# Mutating an antibody Fv against UPF0147 protein JJE19_06225

Target, UPF0147 protein JJE19_06225: MKVADKEEIVKKCTEMLEELMGDITVPRNIRRSTSAVKNKLLNGDDPLAVRVATVISDLDELTANPNVPSHTRALVWSIVSQLETIAVDE

Starting Fv, with VH and VL each numbered sequentially: VH: EVQLVQSGAEVKKPGSSVKVSCKASGGTSKIYVISWVRQAPGQGLEWMGGILILLETPNYAQKFQGRVTITADESTSTAYMELSSLRSEDTAVYYCARSDYQHLFLLGSWGQGTLVTVSS VL: NFMLTQPHSVSESPGKTVTISCTRSSGSIGSVDVYWYQQRPGSAPTTVIYRNTNRPSGVPDRFSGSIDSSSNSASLTISGLKTEDEADYYCQSEDDSGIILVFGGGTKLTVL

Co-folded model of the target and the binder:
């Protein structure tokens, strides 16, 4: 997978995370967790693959939370599926 | 405001394939799903599958797994549904429908429908 | 995988009330949201109820939705029936994973 393809996946996943962060129907602690996930994905000194693996783990934990609305859970699973394509390419 | 425009009616022979397109316009969210729903004459609505346009990731109803392929071109906001190994019971109107982010399970806007007729 | 079961047809007189049931075969109706669509002949469906009980703008308040956990069903209730309500009605939900959508078999409402 080329660097440009990984950057596009990260960009699209970031756009989805930003929608979650601004969704007032989502509980505030969930929106805060989403913001932290976005920051880990975009920022940090670690290589992209390491940041992606961390973000996948955080998102998996988020989907186990019963307070996450069903539409949010479905969207998070879609994000995880996309990020896993980056992780597998390592 | 949301518009879904589908490709025109098709007549097909048994054993062939059909590919129907659905172009979405007028929405404000980048996050939406296009679902494909068919309706045989005198019958009910049947969900075939859907695709999250931004990620181009499809999901399929178990009944159609292996026969249906749903794809998207995010740059043109167009979804496609291809049904293979056509049989006479696949004669139906095929609808696309749009679900926006806040209501990902609501089919809130519908295309005009595409009649696919399978006959020998 | 589960089914949503609706009566094949219902009929009632103008001004009266009708209720259309939607029973989930396995798993809990309470774990998903239920959507209701109206379809007139030759037309695409339109939404009359979303997320169990909510009406879209423009849908009259004589349309209401409810959930009954004890019978594992959802219901669409139409009061003050008008001849224009004669149509096919479908319930629909997502599955517990939020990936798959399921339609009920549909109910033909006749207003006599």
């Amino acid at each position: 997978m080329k660097v440009a393809d990984k950057e596009e996946i990260v960009k699209k996943c970031t756009e989805m995370l930003e929608e979650l962060m601004g969704d007032i129907t989502v509980p505030r602690n969930i929106r805060r967790s989403t913001s932290a996930v976005k920051n880990k994905l975009l920022n940090g000194d670690d290589p992209l693959a390491v940041r992606v693996a961390t973000v996948i783990s955080d998102l998996d934990e988020l989907t186990a939370n019963p307070n996450v609305p069903s539409h949010t859970r479905a969207l998070v699973w879609s994000i995880v599926s996309q990020l896993e394509t980056i992780a597998v390419d390592e | 405001e949301v518009q879904l425009v589908q490709s025109g009616a098709e007549v097909k022979k048994p054993g062939s394939s059909v590919k129907v397109s659905c172009k979405a316009s007028g929405g404000t969210s980048k996050i939406y799903v296009i679902s494909w729903v068919r309706q045989a004459p005198g019958q009910g609505l049947e969900w075939m599958g859907g695709i999250l346009i931004l990620l181009e990731t499809p999901n399929y109803a178990q009944k159609f797994q292996g026969r249906v392929t749903i794809t998207a071109d995010e740059s043109t906001s167009t979804a496609y549904m291809e049904l293979s190994s056509l049989r006479s019971e696949d004669t139906a109107v095929y609808y696309c429908a749009r679900s926006d982010y806040q209501h990902l399970f609501l089919l809130g806007s519908w295309g005009q429908g595409t009649l696919v007729t399978v006959s020998s | 995988n589960f089914m949503l079961t609706q009566p094949h047809s219902v009929s009632e007189s103008p001004g009266k009330t009708v209720t259309i049931s939607c029973t989930r075969s396995s798993g809990s109706i309470g774990s998903v949201d239920v959507y209701w669509y109206q379809q007139r002949p030759g037309s695409a469906p339109t939404t009359v109820i979303y997320r169990n009980t909510n009406r879209p703008s423009g849908v009259p308040d004589r349309f209401s939705g409810s959930i009954d956990s004890s019978s594992n069903s959802a219901s669409l209730t139409i009061s003050g029936l008008k001849t224009e309500d004669e149509a096919d009605y479908y319930c629909q939900s997502e599955d517990d994973s939020g990936i798959i959508l399921v339609f009920g078999g549909g109910t033909k409402l006749t207003v006599l």

All structures and binding effects described here were predicted by computation, and none was measured in an experiment.

## Tryptophan at VH 101, asparagine at VL 33

The first variant had tryptophan in place of VH Tyr101 and asparagine in place of VL Asp33. The tyrosine lay against target Glu19, His71 and Leu75 and hydrogen-bonded to Asp23; the VL aspartate had no stable contact. The pair was predicted to be deleterious. No reliable binding mode emerged, so crowding by the larger ring was only one possible cause.

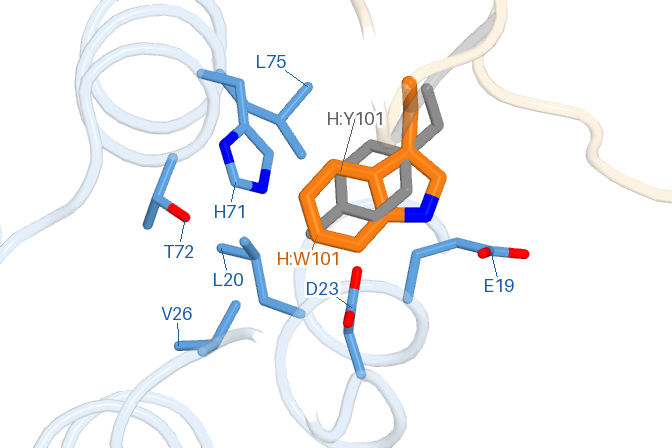
Tryptophan (orange) in place of VH Tyr101 (gray), with target residues including Glu19, Asp23, His71 and Leu75 (blue). Here and below, any dashes link polar atoms that lie close in one sampled model; only those that persist from model to model count as bonds in the text.

## Phenylalanine at VH 54 and VH 101

The starting design next received phenylalanine in place of both VH Tyr101 and VH Leu54. The leucine touched target Lys12 and Met16, its backbone hydrogen-bonding to Lys12. This variant was expected to enhance affinity and became the incumbent. VH Phe54 kept those contacts and added target Glu15, while VH Phe101 lost His71 and the Asp23 hydrogen bond but reached Leu20. Broader nonpolar packing may have helped, though neither mutation was tested alone.

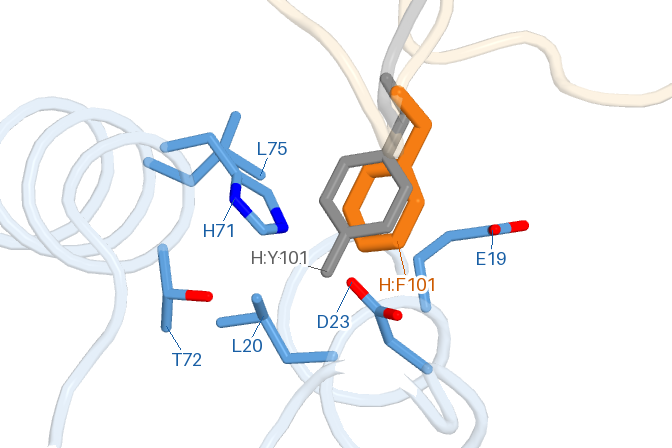
Phenylalanine in place of VH Tyr101, near target Glu19, Leu20, Asp23 and Leu75.

## Aspartate at VH 54, asparagine at VL 94

Aspartate in place of VH Phe54 removed the ring covering target Lys12, Glu15 and Met16. With it came asparagine in place of VL Glu94, which grazed target Ser70. The combination was predicted to be severely damaging. No convincing complex formed, perhaps because the carboxylate sacrificed packing and repelled Glu15.

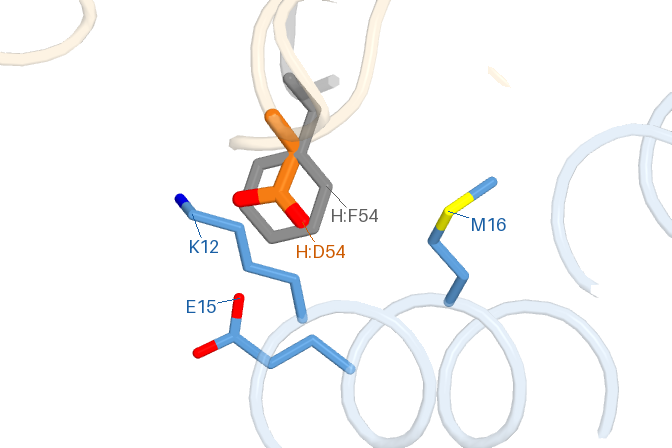
Aspartate in place of VH Phe54, near target Lys12, Glu15 and Met16.

## Glutamate at VH 101, leucine at VH 103

Glutamate stood in place of VH Phe101, which rested on target Glu19, Leu20, Asp23 and Leu75, and leucine in place of VH His103, which had no regular partner. The mutations were predicted to be strongly deleterious. The Fv could not be placed reliably, plausibly because the new acid faced two target carboxylates.

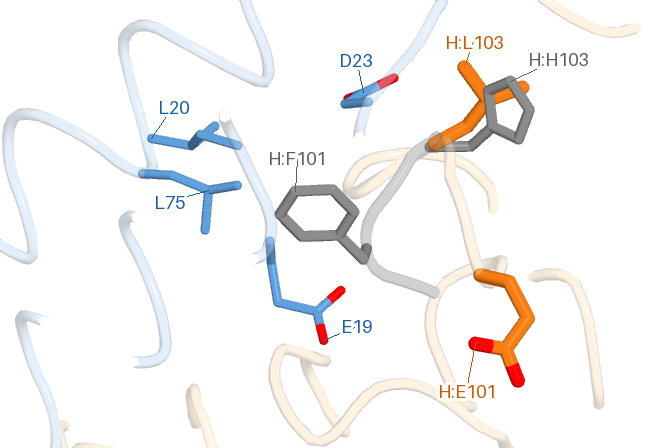
Glutamate and leucine in place of VH Phe101 and His103, overlaid on the incumbent's pose by target Glu19, Leu20, Asp23 and Leu75.

## Glutamine at VH 54, valine at VL 97

Glutamine in place of VH Phe54, over target Lys12, Glu15 and Met16, accompanied valine in place of VL Ser97, at the edge of target Trp77. This was expected to reduce affinity sharply. The binding mode became uncertain, suggesting that losing the ring could be costly even without adding a charge.

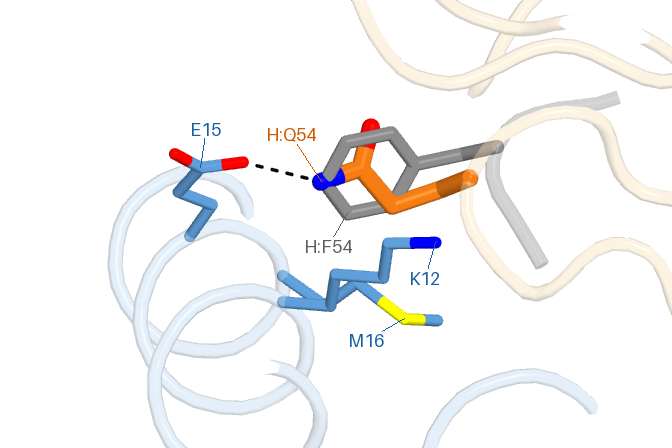
Glutamine in place of VH Phe54, near target Lys12, Glu15 and Met16.

## Tryptophan at VH 54, tyrosine at VH 57

Tryptophan in place of VH Phe54 enlarged the ring on that same patch, alongside tyrosine in place of VH Thr57, which brushed target Gln82. The variant was predicted to be damaging. Yet the tryptophan retained its neighbors and added a hydrogen bond to the target Lys12 backbone, while the tyrosine met Ser78 and hydrogen-bonded to Ser81. These contacts did not explain the decline.

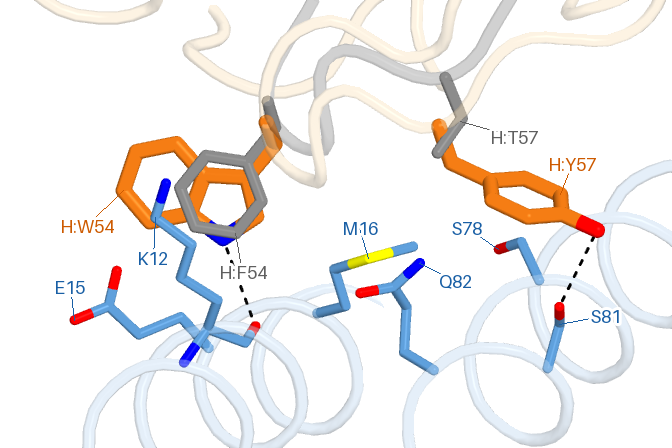
Tryptophan and tyrosine in place of VH Phe54 and Thr57, near target Lys12, Met16, Ser78 and Ser81.

## Serine at VH 101, methionine at VL 97

Serine in place of VH Phe101 withdrew the ring from target Glu19, Leu20, Asp23 and Leu75, and methionine went in place of VL Ser97, beside target Trp77. The pair was predicted to be neutral, and the incumbent stayed. VH Ser101 and Ser29 hydrogen-bonded to target Glu19 and VH Gln102 reached Asp23, possibly offsetting the lost packing. The methionine only skimmed Trp77.

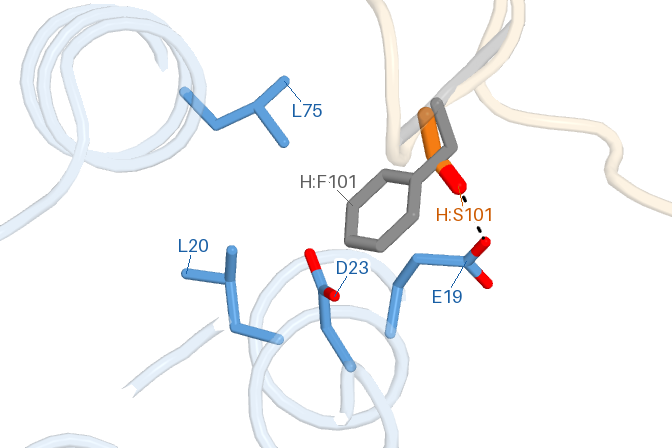
Serine in place of VH Phe101, near target Glu19, Leu20, Asp23 and Leu75.

## Asparagine at VH 52, arginine at VH 54

Asparagine in place of VH Leu52, in faint contact with target Met16 and Ser78, joined arginine in place of VH Phe54, on the Met16 patch. The mutations were predicted to be tolerated but were not kept. The Fv sat differently, with the arginine salt-bridged to target Glu19 and the asparagine hydrogen-bonded to the Gly22 backbone. Tolerance therefore probably depended on finding new partners.

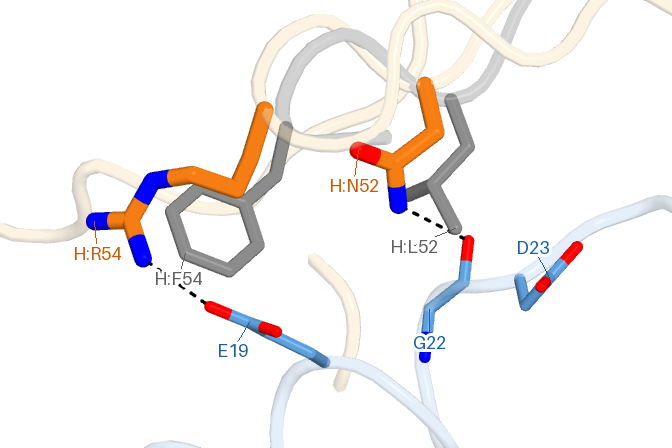
Asparagine and arginine in place of VH Leu52 and Phe54, with the incumbent overlaid on the variant's pose by target Glu19, Gly22 and Asp23.

## Glutamine at VH 52, asparagine at VH 105

This variant carried glutamine in place of the lightly engaged VH Leu52 and asparagine in place of VH Phe105, which covered target Ser70, His71 and Ala74. It was predicted to be highly deleterious. No dependable pose remained, perhaps because two amides could not replace the nonpolar surface removed.

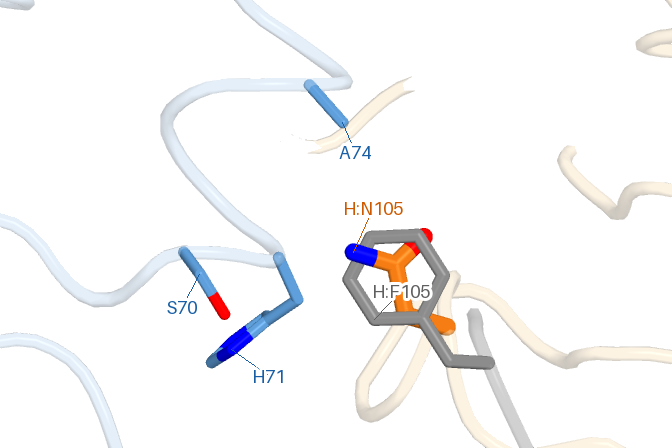
Asparagine in place of VH Phe105, near target Ser70, His71 and Ala74.

## Aspartate at VH 54, histidine at VH 55

Aspartate in place of VH Phe54 was paired with histidine in place of VH Leu55. Both old residues touched target Lys12 and Met16, and the leucine extended to Ser78 and Gln82. The pair was expected to reduce affinity greatly. As with the earlier aspartate, the complex was ill defined, consistent with a preference for hydrophobic cover over Met16.

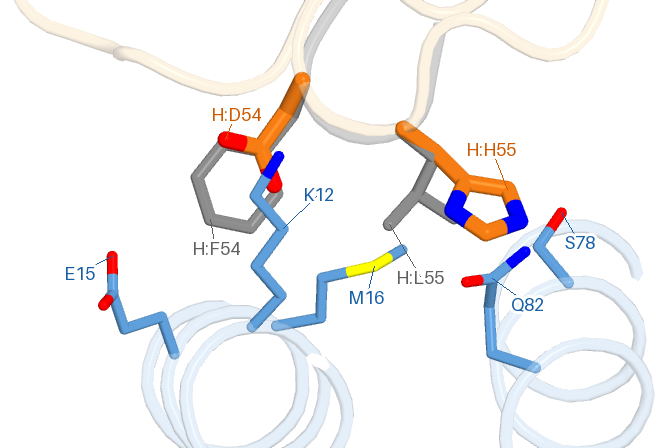
Aspartate and histidine in place of VH Phe54 and Leu55, overlaid on the incumbent's pose by target Lys12, Glu15, Met16, Ser78 and Gln82.

## Isoleucine at VH 104, lysine at VL 97

Isoleucine went in place of VH Leu104, which leaned on target Leu75, and lysine in place of VL Ser97, which scarcely reached target Trp77. The variant was predicted to be beneficial and became the incumbent. The isoleucine contacted both His71 and Leu75, and the lysine lay against Trp77. VH Glu74 also gained a salt bridge to target Lys12, and the VH Gln102 backbone a hydrogen bond to His71. Isoleucine's branching, lysine's reach or both may have improved the fit.

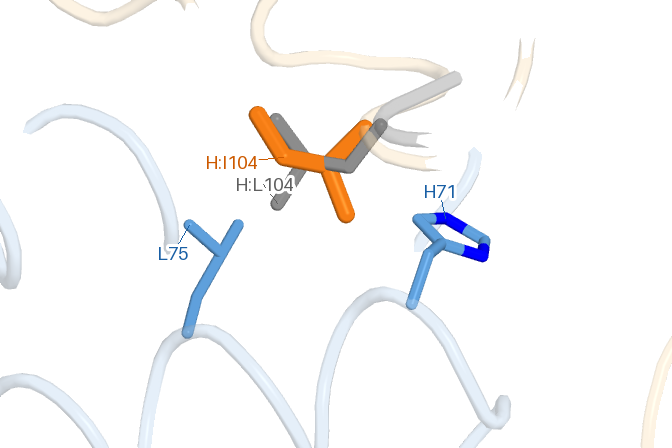
Isoleucine in place of VH Leu104, near target His71 and Leu75.

## Tyrosine at VH 101, proline at VH 102

Tyrosine returned in place of VH Phe101, among target Glu19, Leu20, Asp23 and Leu75, with proline in place of VH Gln102, whose backbone bonded to target His71. The change was predicted to be neutral and was not retained. The tyrosine recovered its Asp23 hydrogen bond while proline lost the one to His71, so gain and loss may have balanced.

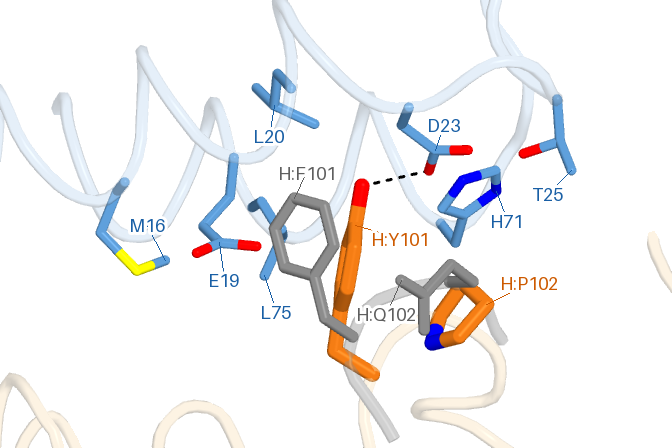
Tyrosine and proline in place of VH Phe101 and Gln102, near target Leu20, Asp23, His71 and Leu75.

## Lysine at VH 54, arginine at VH 105

Lysine in place of VH Phe54 and arginine in place of VH Phe105 removed the rings around target Met16 and Ala74, respectively. Together they were predicted to be very damaging. No trustworthy complex resulted, possibly because charged groups were costly to bury on these partly nonpolar patches.

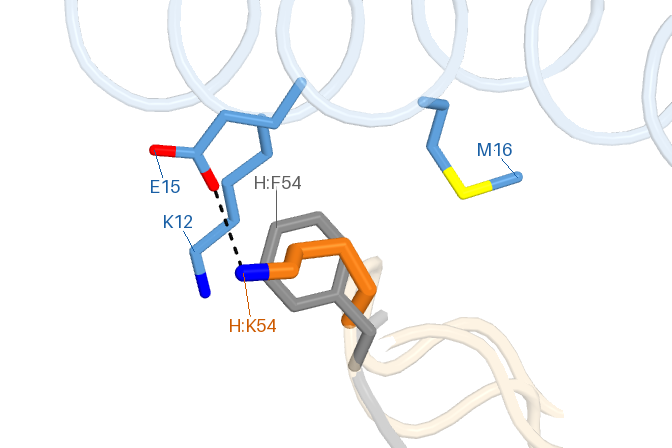
Lysine in place of VH Phe54, near target Lys12, Glu15 and Met16.

## Leucine at VH 105, glutamate at VL 31

Leucine in place of VH Phe105, on target Ser70, His71 and Ala74, came with glutamate in place of VL Ser31, which grazed target Ser70 and Arg73. These were predicted to be tolerated, without displacing the incumbent. The leucine held His71 and Ala74, suggesting that an aliphatic group could suffice. The VL Glu31 backbone bonded to Arg73 and VH Leu52 met target Met16, but VH Gln102 lost its His71 bond.

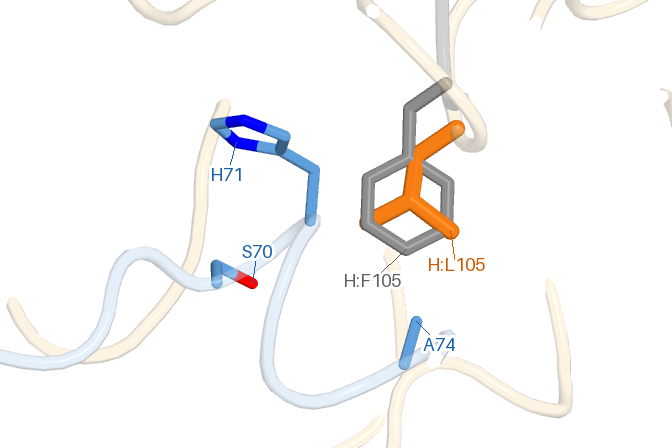
Leucine in place of VH Phe105, near target Ser70, His71 and Ala74.

## Leucine at VH 102, serine at VH 105

Two partners of target His71 changed together, with leucine in place of VH Gln102 and serine in place of VH Phe105. The variant was expected to reduce affinity. The backbone bond to His71 disappeared and the serine found no lasting contact. These losses apparently outweighed new contacts from VH Leu52 to target Met16 and VL Asp33 to target Ser70.

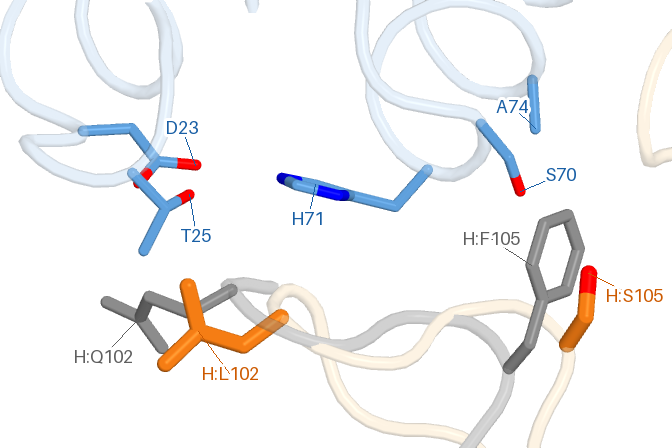
Leucine and serine in place of VH Gln102 and Phe105, near target Asp23, Ser70, His71 and Ala74.

## Arginine at VH 30, methionine at VL 97

Arginine stood in place of VH Lys30, salt-bridged to target Glu15, and methionine in place of VL Lys97, against target Trp77. The pair was predicted to be deleterious. Both interactions survived, and VL Asp33 gained a hydrogen bond to target Ser70, so the contacts offered no clear explanation.

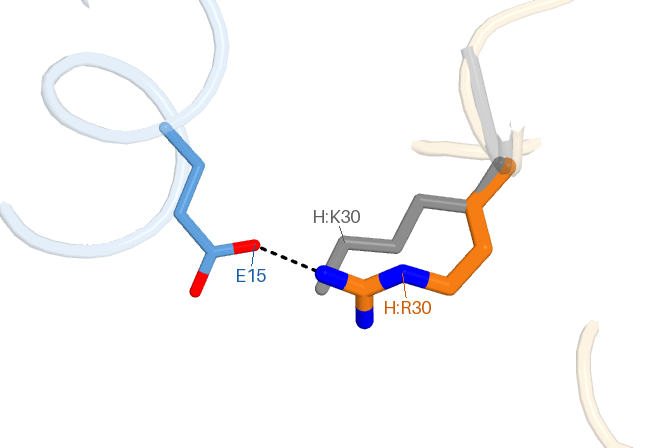
Arginine in place of VH Lys30, near target Glu15.

## Arginine at VH 102, leucine at VL 95

Arginine in place of VH Gln102, the backbone partner of target His71, accompanied leucine in place of VL Asp95, which had no persistent contact. The variant was predicted to be strongly advantageous and became the incumbent. The arginine traded the His71 bond for a salt bridge to target Asp23. The leucine stayed unengaged, but neighboring VL Asp96 gained a salt bridge to target Arg73 and a hydrogen bond to Ser70, which VH Phe105 no longer covered. Better charge pairing was a likely reason, and either mutation could have contributed.

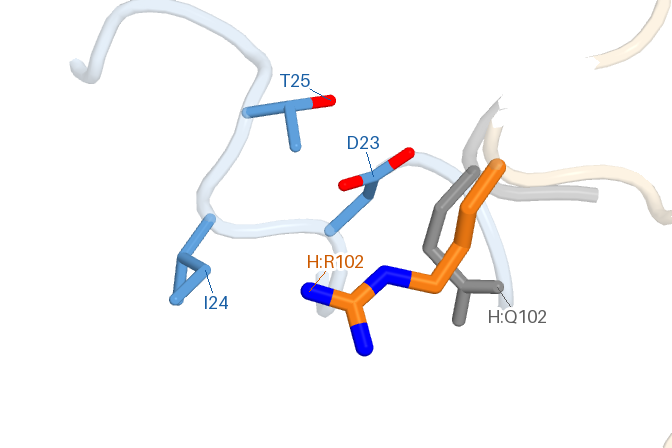
Arginine in place of VH Gln102, near target Asp23, Ile24 and Thr25.

## Leucine at VH 104, isoleucine at VL 32

Leucine returned in place of VH Ile104, which spanned target His71 and Leu75, with isoleucine in place of VL Val32, which brushed target Ser70. This was expected to reduce affinity markedly. The leucine kept only Leu75, and VL Ile32 made no stable contact. VH Phe105 slid from His71 to Ser70, and the bonds from VH Glu74 to target Lys12 and VL Glu94 to Ser70 broke, although VH Thr57 gained target Gln82. Small differences in shape appeared to spread across the interface.

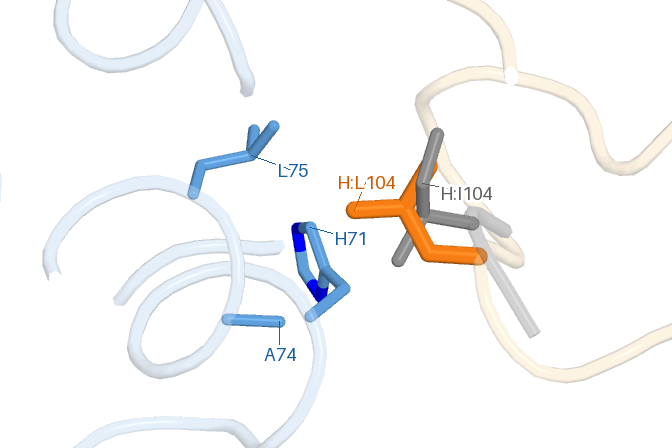
Leucine in place of VH Ile104, near target His71, Ala74 and Leu75.

## The resulting design and what the predictions favored

The best design carried VH Phe54, Phe101, Arg102 and Ile104 with VL Leu95 and Lys97, together expected to enhance affinity greatly over the start.

Final Fv: VH: EVQLVQSGAEVKKPGSSVKVSCKASGGTSKIYVISWVRQAPGQGLEWMGGILIFLETPNYAQKFQGRVTITADESTSTAYMELSSLRSEDTAVYYCARSDFRHIFLLGSWGQGTLVTVSS VL: NFMLTQPHSVSESPGKTVTISCTRSSGSIGSVDVYWYQQRPGSAPTTVIYRNTNRPSGVPDRFSGSIDSSSNSASLTISGLKTEDEADYYCQSELDKGIILVFGGGTKLTVL

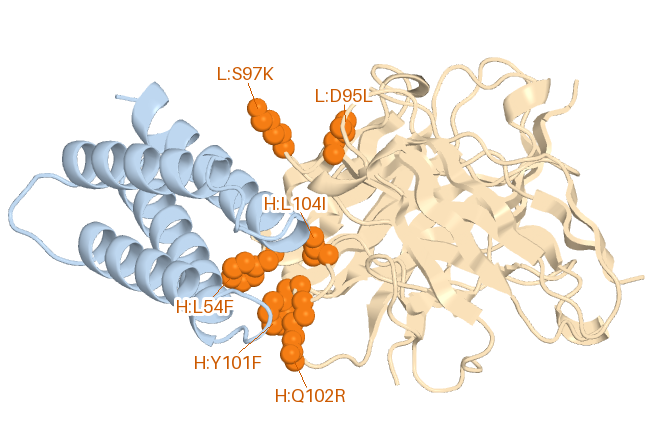
The final complex, with the target pale blue, the Fv pale orange and the mutated side chains as orange spheres.

Around target Met16, the predictions favored hydrophobic cover from VH Ile31, Phe54 and Leu55. Around target His71, Ala74 and Leu75, they favored isoleucine at VH 104 and phenylalanine or leucine at VH 105. VH 101 was more permissive, with tyrosine and serine variants matching phenylalanine. Complementary charges accompanied this packing: VH Lys30, Glu74 and Arg102 paired with target Glu15, Lys12 and Asp23, respectively, and VL Asp96 with Arg73. VL Glu94 and Asp96 hydrogen-bonded to target Ser70, and the long VL Lys97 reached Trp77.

Because mutations always came in pairs, individual preferences remained inferences. Within that limit, the predictions argued against acids at VH 54 or 101, where the target was already acidic, and against tryptophan at either site. They also disfavored glutamine or lysine at VH 54 and polar or charged residues at VH 105.